Scientist: Our target is a DUF4286 domain-containing protein from unclassified Ignavibacteriales. What are the two sequences?

Colleague: Here they are, with the binder as an antibody Fv.
Target: MIYYKVNISLNKNIENKWLDWMNKIHVPEVLNTGYFLGHKILKNIQPENDQDKVEYTIMYECESINKYLEYSVKAAPELQKKHTELFKGTFTANREILEAI
Starting design: VH: QVQLQQPGAELVKPGASVKLSCKASGYTSPFALDHWVKQRPGHGLEWIGEIVPILDIINYNEKIQKKATLTADKSSSTAFMQLSSLTSEDSAVYYCARQDPKYDSYVWGAGTTVTVSS VL: DILLTQSPAILSVSPGERVSFSCRASQSVSRFLHWYQQRTNGSPRLLIKYATTLDSGIPSRFSGSGSGTDFTLSINSVESEDIANYYCQQSFGPTSTFGSGTKLEIK

Folding the sequences together gives this model.
């Protein structure tokens, strides 16, 4: 089992708008590509965030590394472009690929 | 600008095989995708499959019997499609197209006209 | 298995008129829907990518709209060079499909 982990740091003032968009639009679009089996959105509680930032982790469950790599080439660029267009200048992101042992 | 070169025509006999080439010239990323599309005379476009050579990803149209085999030579930036056990229904123009998400490009070749005749 | 239904099969319009092409997917393809022009004896030419984005070098009279299952290609003032077949294509997931096409004729 492969986990696609997206770590996001947001300005606090956009948190509710971002969560609403993530739950109603972005995550459904990612899941509907058919590359992922499920997801979870986690708010980072510790260590405590900067005074103006909140941090989130999105975990997508993926059957295999090949399914993830196909997603990364065929769908991810467009879906990430939309996120960047909506939230430019208000977030940072990094990504990790993890394997369940 | 990427350009795709395909041979103009192939004349082949029923039951034979043919290997069609699609050579890219110009700047592309290693993660580009090569698509193959069939068009019979007077018909629309039919997607055959795609290949991402560096990832060894190959996807075929699930409704088509395994008529086609997709390969690539990364060193020459050339994609190939082999068509086997040819019949008159395989007479068509076969296009290749290259999609490069890094450079936001999607380019088509001029197509190869395959004629299967006895 | 995602089917794309294009309607109508033939559009016949006068020069300068606005025309719209319809493409409907059997299930959601999100924004992964593209539009192509193919003139007689020509290769397909990408017009619109990801439902709404004009490809480089395509005239601004072309536009695309929609998301999910219902998509529209529009030409706001048809020119004689626009006589062609128009195809939609979905690239959602591992397999792709094309619509059956709509032929544009100029009266």
């Amino acid at each position: 089992m492969i986990y696609y982990k997206v770590n996001i740091s947001l300005n606090k003032n956009i948190e509710n708008k971002w969560l609403d968009w993530m739950n109603k639009i972005h995550v459904p679009e990612v899941l509907n590509t058919g590359y992922f089996l499920g997801h979870k959105i986690l708010k980072n509680i510790q260590p405590e965030n900067d005074q103006d930032k909140v941090e989130y982790t999105i975990m997508y469950e993926c059957e295999s590394i090949n399914k993830y790599l196909e997603y990364s080439v065929k769908a991810a660029p467009e879906l990430q472009k939309k996120h960047t267009e909506l939230f430019k200048g208000t977030f940072t992101a990094n990504r990790e690929i993890l394997e369940a042992i | 600008q990427v350009q795709l070169q395909q041979p103009g025509a192939e004349l082949v006999k029923p039951g034979a095989s043919v290997k069609l080439s699609c050579k890219a010239s110009g700047y592309t990323s290693p993660f580009a995708l090569d698509h193959w599309v069939k068009q019979r005379p007077g018909h629309g476009l039919e997607w055959i499959g795609e290949i991402v050579p560096i990832l060894d990803i190959i996807n075929y149209n699930e409704k088509i019997q395994k008529k086609a085999t997709l390969t690539a030579d990364k060193s020459s930036s050339t994609a190939f499609m082999q068509l086997s056990s040819l019949t008159s229904e395989d007479s068509a123009v076969y296009y290749c197209a290259r999609q490069d998400p890094k450079y936001d490009s999607y380019v088509w070749g001029a197509g190869t006209t395959v004629t299967v005749s006895s | 298995d995602i089917l794309l239904t294009q309607s109508p099969a033939i559009l016949s319009v006068s020069p300068g008129e606005r025309v719209s092409f319809s493409c409907r997917a059997s299930q959601s393809v999100s924004r992964f829907l593209h539009w192509y022009q193919q003139r007689t004896n020509g290769s397909p030419r990408l017009l619109i990518k990801y439902a709404t984005t004009l490809d480089s070098g395509i005239p601004s009279r072309f536009s695309g709209s929609g998301s999910g299952t219902d998509f529209t290609l529009s030409i706001n003032s048809v020119e004689s060079e626009d006589i062609a077949n128009y195809y939609c294509q979905q690239s959602f997931g591992p397999t792709s499909t094309f619509g059956s096409g709509t032929k544009l004729e100029i009266k």
Residues are numbered straight along each chain shown, not by an antibody scheme. H: and L: mark the binder's heavy and light chains; a residue with no prefix is the target's.

Scientist: Where does the binder sit?

Colleague: Mostly on helices, plus the short loop at G34 and Y35. The heavy chain covers L69, E70, V73 and K74, while the light chain reaches E29, N32, T33, A75, E78, L79 and K82. So greasy patches lie among many charges. Every structure and outcome here is computed, not measured: the effect of each change is inferred from how well a structure prediction model rates the interface.

Scientist: Take the first variant, L:F32R. F32 is in CDR-L1 and rests against A75 and L79. What does arginine do there?

Colleague: The modelled interaction gets much weaker, so the working design is unchanged. The model doesn't settle on a pose, so no new contacts can be read. A likely reason is that a charged side chain replaces a greasy ring facing alanine and leucine.

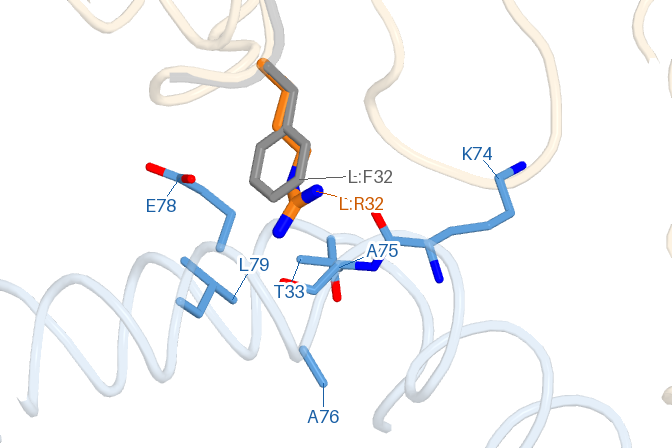
L:F32R laid onto the earlier design's pose, near A75, E78 and L79, with the old side chain in gray, the new one in orange and target residues in blue. Only one of the repeated predictions is pictured each time, with dashes for its possible hydrogen bonds; the discussion ignores those that don't recur across predictions.

Scientist: The next variant pairs L:F32L with L:F92W. F92, in CDR-L3, lies against N32 and T33. Do leucine at 32 and tryptophan at 92 work together?

Colleague: No, the prediction is again much weaker, and the starting design stays in place. The placement is too uncertain to show what either residue touches. Both aromatic surfaces change at once, so the loss can't be assigned to one of them.

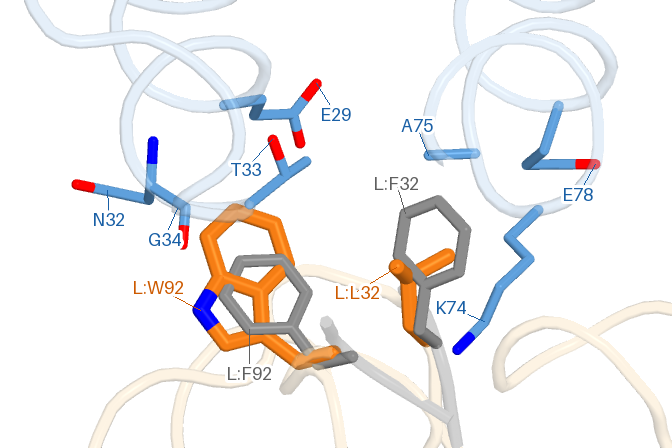
L:F32L and L:F92W laid onto the earlier design's pose, near N32, T33 and A75.

Scientist: Now H:L33M with L:S30Y. H:L33, in CDR-H1, sits on V73 and K74; L:S30, in CDR-L1, hydrogen-bonds to E29.

Colleague: Much weaker in the model, and neither substitution is kept. There is no dependable pose to compare. Methionine is also greasy, so polarity alone doesn't explain the drop, and the pair leaves the cause open.

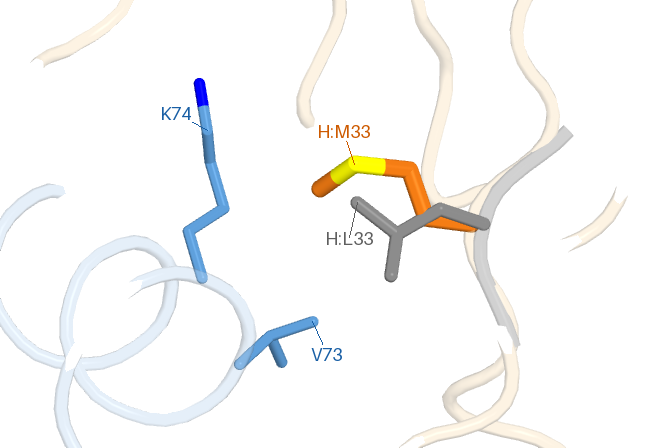
H:L33M beside V73 and K74.

Scientist: What about H:L55Y? L55 is in CDR-H2 and touches L69.

Colleague: That substitution makes the modelled interaction much weaker, and leucine stays at 55. The new contacts are unresolved. Tyrosine is larger and carries a hydroxyl, so it may crowd the space beside L69.

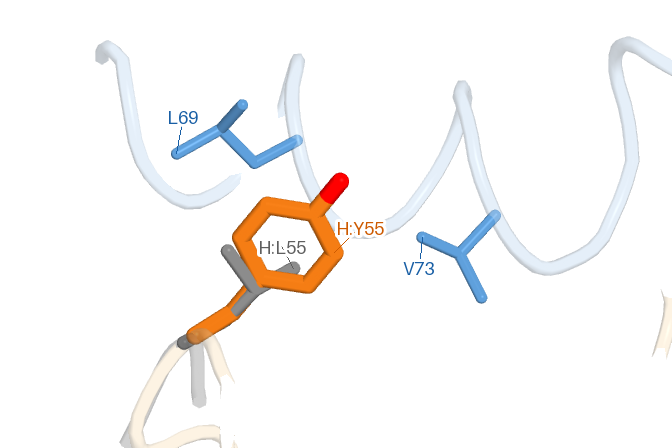
H:L55Y laid onto the earlier design's pose, near L69 and V73.

Scientist: The following variant puts asparagine at two places, H:L33N and L:S30N. The old residues are the leucine over V73 and K74 and the serine bonded to E29.

Colleague: It too comes out much weaker, so the working design keeps both old residues. Again the model commits to no arrangement. Losing a greasy side chain over V73 could hurt, but the two substitutions aren't separated here.

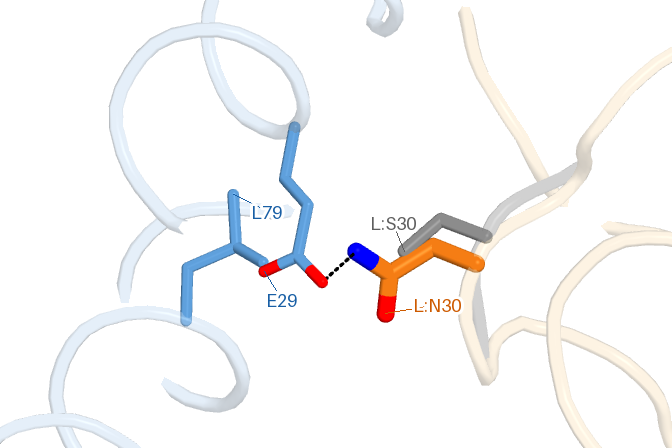
L:S30N near E29 and L79.

Scientist: Next is H:I57H, also in CDR-H2. I57 leans on E70. Could histidine serve there?

Colleague: Not by this prediction: the interaction becomes much weaker and I57 remains. The pose is unreliable, so any contact with E70 is unknown. Perhaps the ring fits the spot poorly.

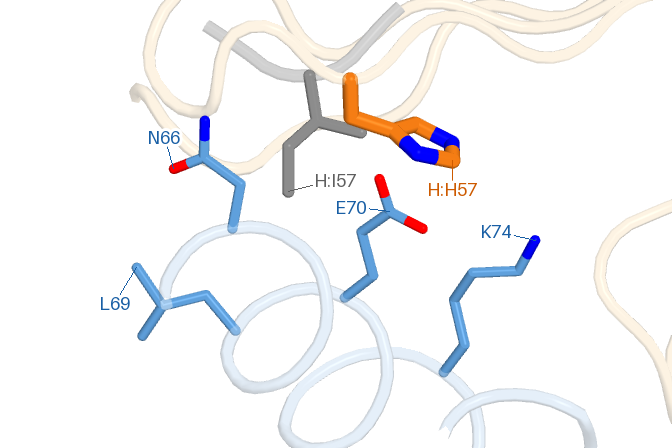
H:I57H near N66, L69, E70 and K74.

Scientist: Then two neighbors in CDR-L3, L:G93K and L:P94A. Through their backbones, G93 hydrogen-bonds to Y35 and K74, and P94 to K74.

Colleague: The modelled strength is essentially unchanged, and the working design stays as it is. K93 only grazes N32, T33, G34 and K74, and A94 makes slight contact with E70 and K74. The listed backbone hydrogen bonds are gone, and the contacts don't explain why that costs nothing.

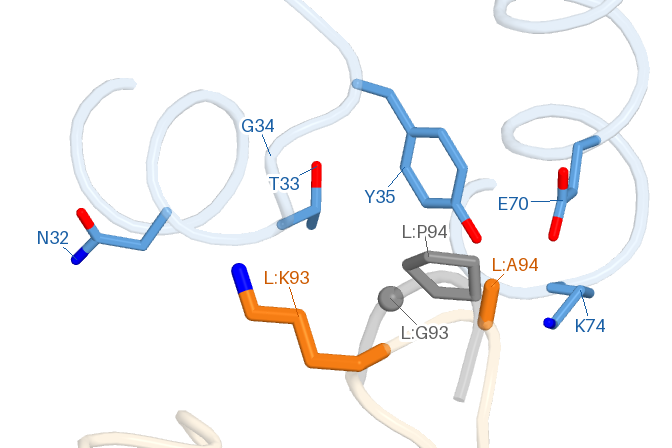
L:G93K and L:P94A near N32, T33, Y35 and K74.

Scientist: L:S30K stands alone. It replaces the serine that hydrogen-bonds to E29 with a positive charge. Does that help?

Colleague: The modelled interaction gets much weaker, and serine is retained. With no trustworthy pose, we can't tell where the lysine goes. Opposite charges should attract, so simple charge matching with E29 doesn't explain the result.

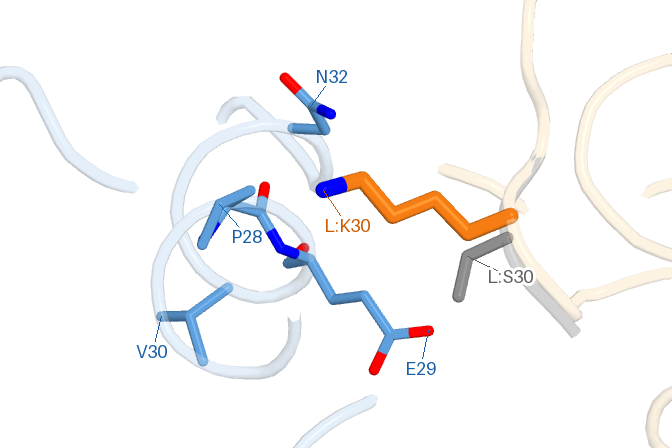
L:S30K laid onto the earlier design's pose, near P28, E29, V30 and N32.

Scientist: Now H:L55W together with L:T95Y. L55 touches L69, while T95, in CDR-L3, has only a light contact with K74.

Colleague: Much weaker again, with neither substitution carried forward. The model can't place the pair with confidence. Tryptophan's bulk is a plausible problem at 55, as with tyrosine, but the share due to L:T95Y is unknown.

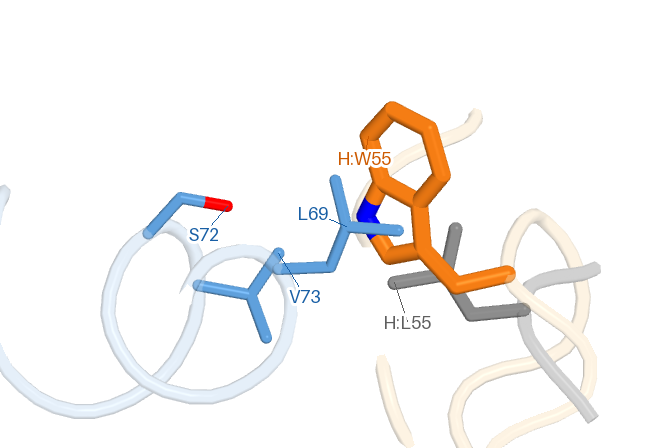
H:L55W near L69, S72 and V73.

Scientist: What of L:R31Y in CDR-L1? R31 forms salt bridges with E29 and E78 and lies along K82.

Colleague: This one is weaker, though the fall is less severe than the large ones. R31 stays. The tyrosine's contacts aren't resolved, but it has no positive charge to pair with the two glutamates, which probably matters.

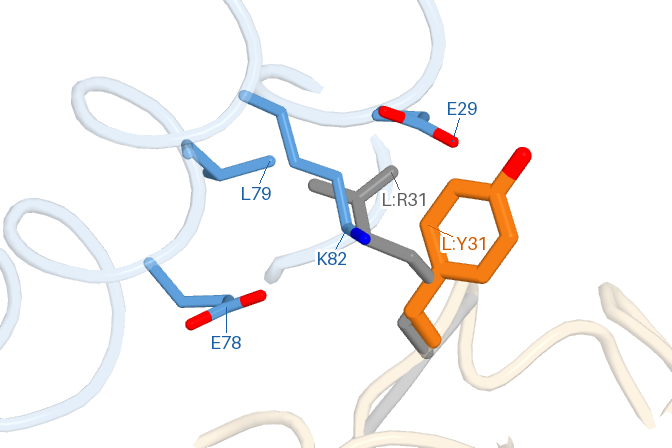
L:R31Y near E29, E78, L79 and K82.

Scientist: L:F32Y keeps an aromatic ring against A75 and L79 and adds a hydroxyl. Is that tolerated?

Colleague: It isn't, in the model: the interaction gets much weaker, and phenylalanine holds its place. No firm pose emerges. The added polar group may sit badly against a greasy surface.

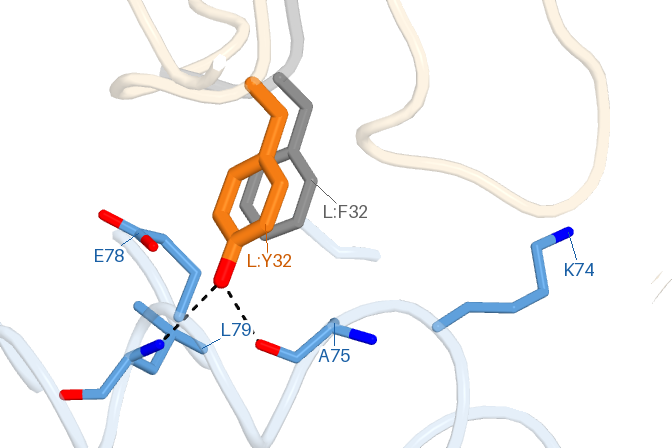
L:F32Y near K74, A75, E78 and L79.

Scientist: And H:E50Q, in CDR-H2? E50 forms a salt bridge with K74, but it also sits near E70, another negative charge.

Colleague: The modelled interaction gets weaker, so E50 is kept. Glutamine's own contacts remain unclear. It would ease the repulsion from E70 but give up the charge pairing with K74, and the second effect may outweigh the first.

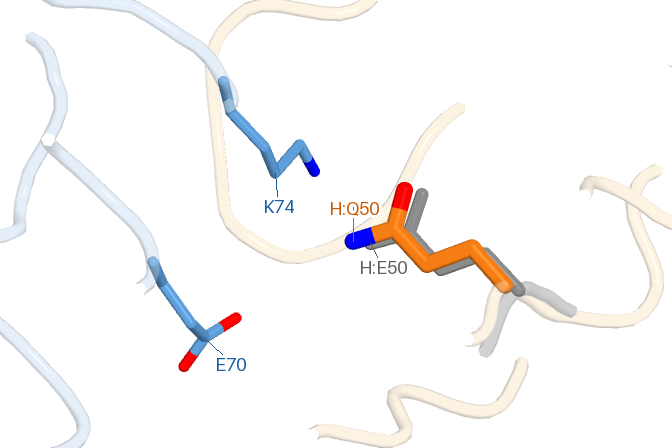
H:E50Q near E70 and K74.

Scientist: Here is L:S30Y by itself, on the same starting design. Again, the serine's contact is a hydrogen bond to E29.

Colleague: No real change in predicted strength, and the serine stays. Y30 lies against E29 and N32 and hydrogen-bonds to N32, so new contacts seem to make up for the old one. It also suggests that the earlier loss with H:L33M came mainly from the methionine, or from the combination.

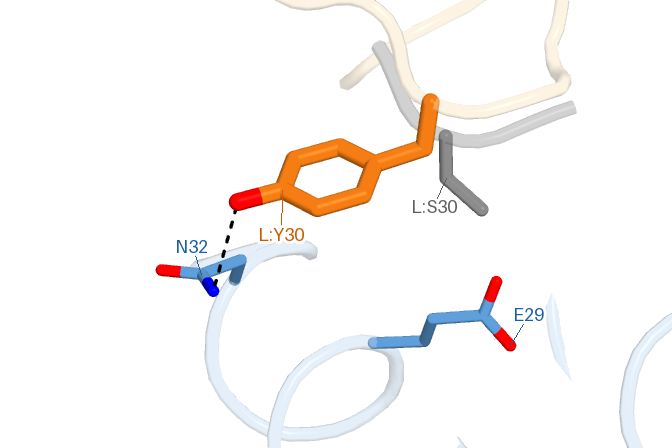
L:S30Y near E29 and N32.

Scientist: Back to position 55 with H:L55A, which trims the leucine resting on L69.

Colleague: The modelled interaction gets much stronger, and A55 joins the working design. A55 touches both L69 and E70. Nearby, H:I57 now reaches N66 and H:P101 meets V73, though H:L33 loses its contact with V73. The smaller side chain probably lets the surfaces sit closer.

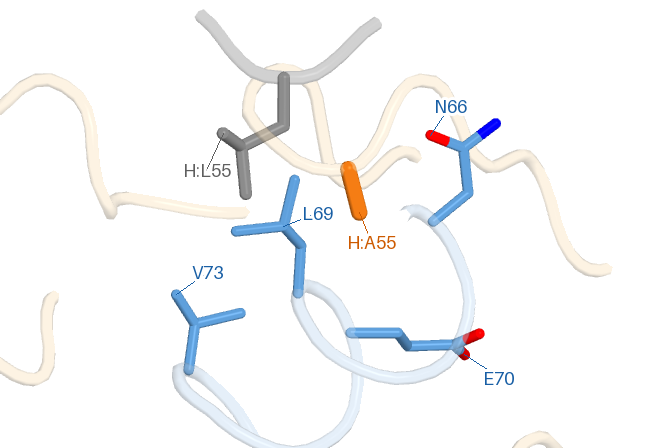
H:L55A near N66, L69, E70 and V73.

Scientist: On that new working design, the next variant joins L:Y50N and L:F92H. Y50, in CDR-L2, lies against E78; F92 covers N32 and T33.

Colleague: Weaker, so both aromatics stay. N50 still touches E78 and hydrogen-bonds to it, and the H92 side chain hydrogen-bonds to the backbone of N32. L:F32 gains T33, but L:P94 loses its backbone hydrogen bond to K74. Less aromatic surface may explain the drop, though the two substitutions aren't separated.

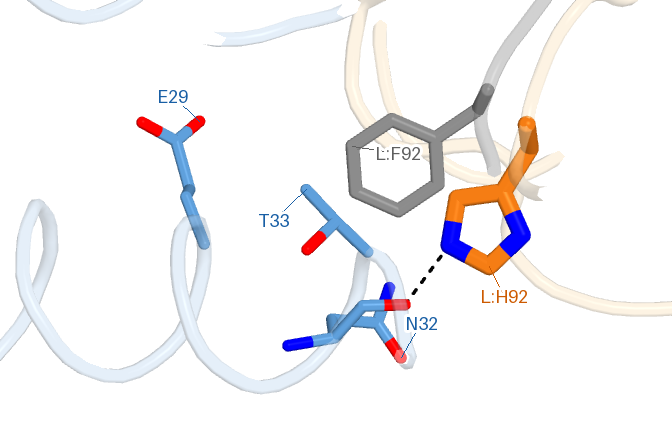
L:F92H near E29, N32 and T33.

Scientist: Next, H:A55L restores leucine at 55, alongside L:P94K. A55 touches L69 and E70; P94 rests on Y35 and hydrogen-bonds to K74 through its backbone.

Colleague: The modelled interaction gets weaker, and A55 and P94 both remain. L55 keeps only L69, while K94 keeps the backbone bond but loses Y35. H:E50, H:I57 and H:P101 also lose contacts with K74, N66 and V73 respectively. The return of leucine's bulk fits the loss; the effect of L:P94K alone isn't known.

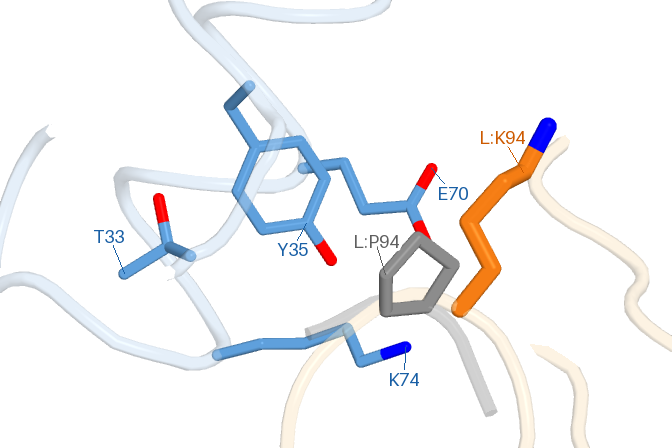
L:P94K near T33, Y35, E70 and K74.

Scientist: Then H:I57T with H:P101A. I57 touches N66 and E70, and P101, in CDR-H3, touches V73.

Colleague: Stronger this time, and both substitutions enter the working design. T57 stays against N66 and hydrogen-bonds to E70, whereas A101 has no steady contact with the target. Threonine's polar group suits E70, a likely contributor, but the pair was never split.

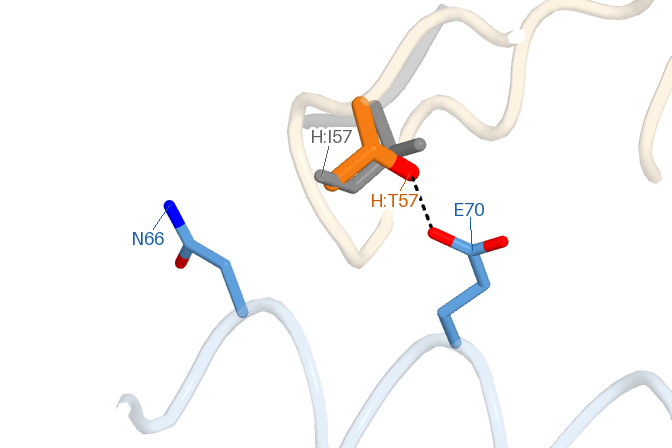
H:I57T near N66 and E70.

Scientist: Now L:P94R, on top of those. P94 rests on Y35 and makes its backbone hydrogen bond to K74.

Colleague: The prediction gets stronger again, and R94 is carried forward. It keeps both contacts but comes near K67, which is also positive, and L:R31 no longer lies along E78. These contacts don't explain the gain.

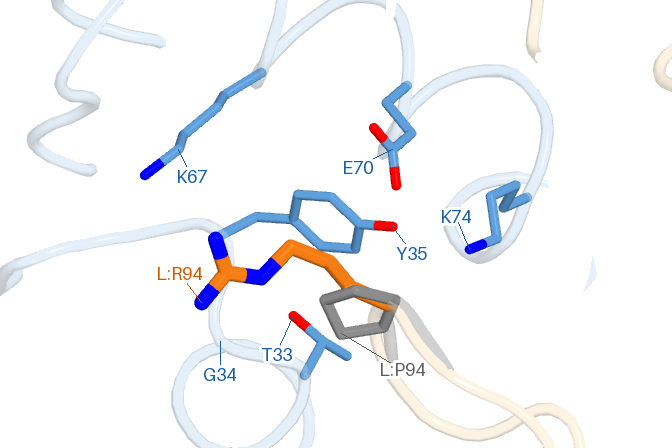
L:P94R near Y35, K67, E70 and K74.

Scientist: Where does that leave the best design?

Colleague: That was the last variant, so the best is the starting design plus H:L55A, H:I57T, H:P101A and L:P94R. Its modelled interaction is much stronger than the start's, with a confidently predicted interface; whether it binds in reality is unknown.
Final design: VH: QVQLQQPGAELVKPGASVKLSCKASGYTSPFALDHWVKQRPGHGLEWIGEIVPIADTINYNEKIQKKATLTADKSSSTAFMQLSSLTSEDSAVYYCARQDAKYDSYVWGAGTTVTVSS VL: DILLTQSPAILSVSPGERVSFSCRASQSVSRFLHWYQQRTNGSPRLLIKYATTLDSGIPSRFSGSGSGTDFTLSINSVESEDIANYYCQQSFGRTSTFGSGTKLEIK

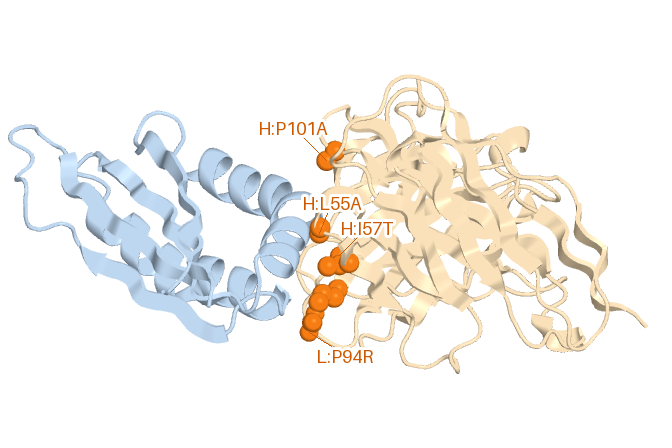
The whole final complex, with the target pale blue, the binder pale orange and the side chains that differ from the start shown as orange spheres.

Scientist: So what does this target want from a binder?

Colleague: The predictions favor matching each part of its mixed surface. Against A75 and L79, L:32 should be phenylalanine: arginine and tyrosine each cost a lot alone, and leucine did so in a pair. Beside L69, H:55 should be small. Alanine does far better than leucine, tyrosine is much worse than leucine, and tryptophan also failed, though in a pair.

For the charges, keep a negative residue at H:50 for K74 and a positive one at L:31 for the glutamates, E78 above all. At H:57, near N66 and E70, a small polar threonine looks suitable and histidine doesn't, with the doubt that threonine arrived together with H:P101A.

Leucine at H:33 is the safer choice, since both replacements came in losing pairs. Aromatics at L:50 and L:92 also look worth keeping, but they were never tested singly. L:30 accepts serine or tyrosine, but not lysine. At L:94 arginine is favored for reasons the contacts don't show, so it is a result to note rather than a rule about charge. Above all, avoid bulk beside L69, and polar or charged groups against A75 and L79.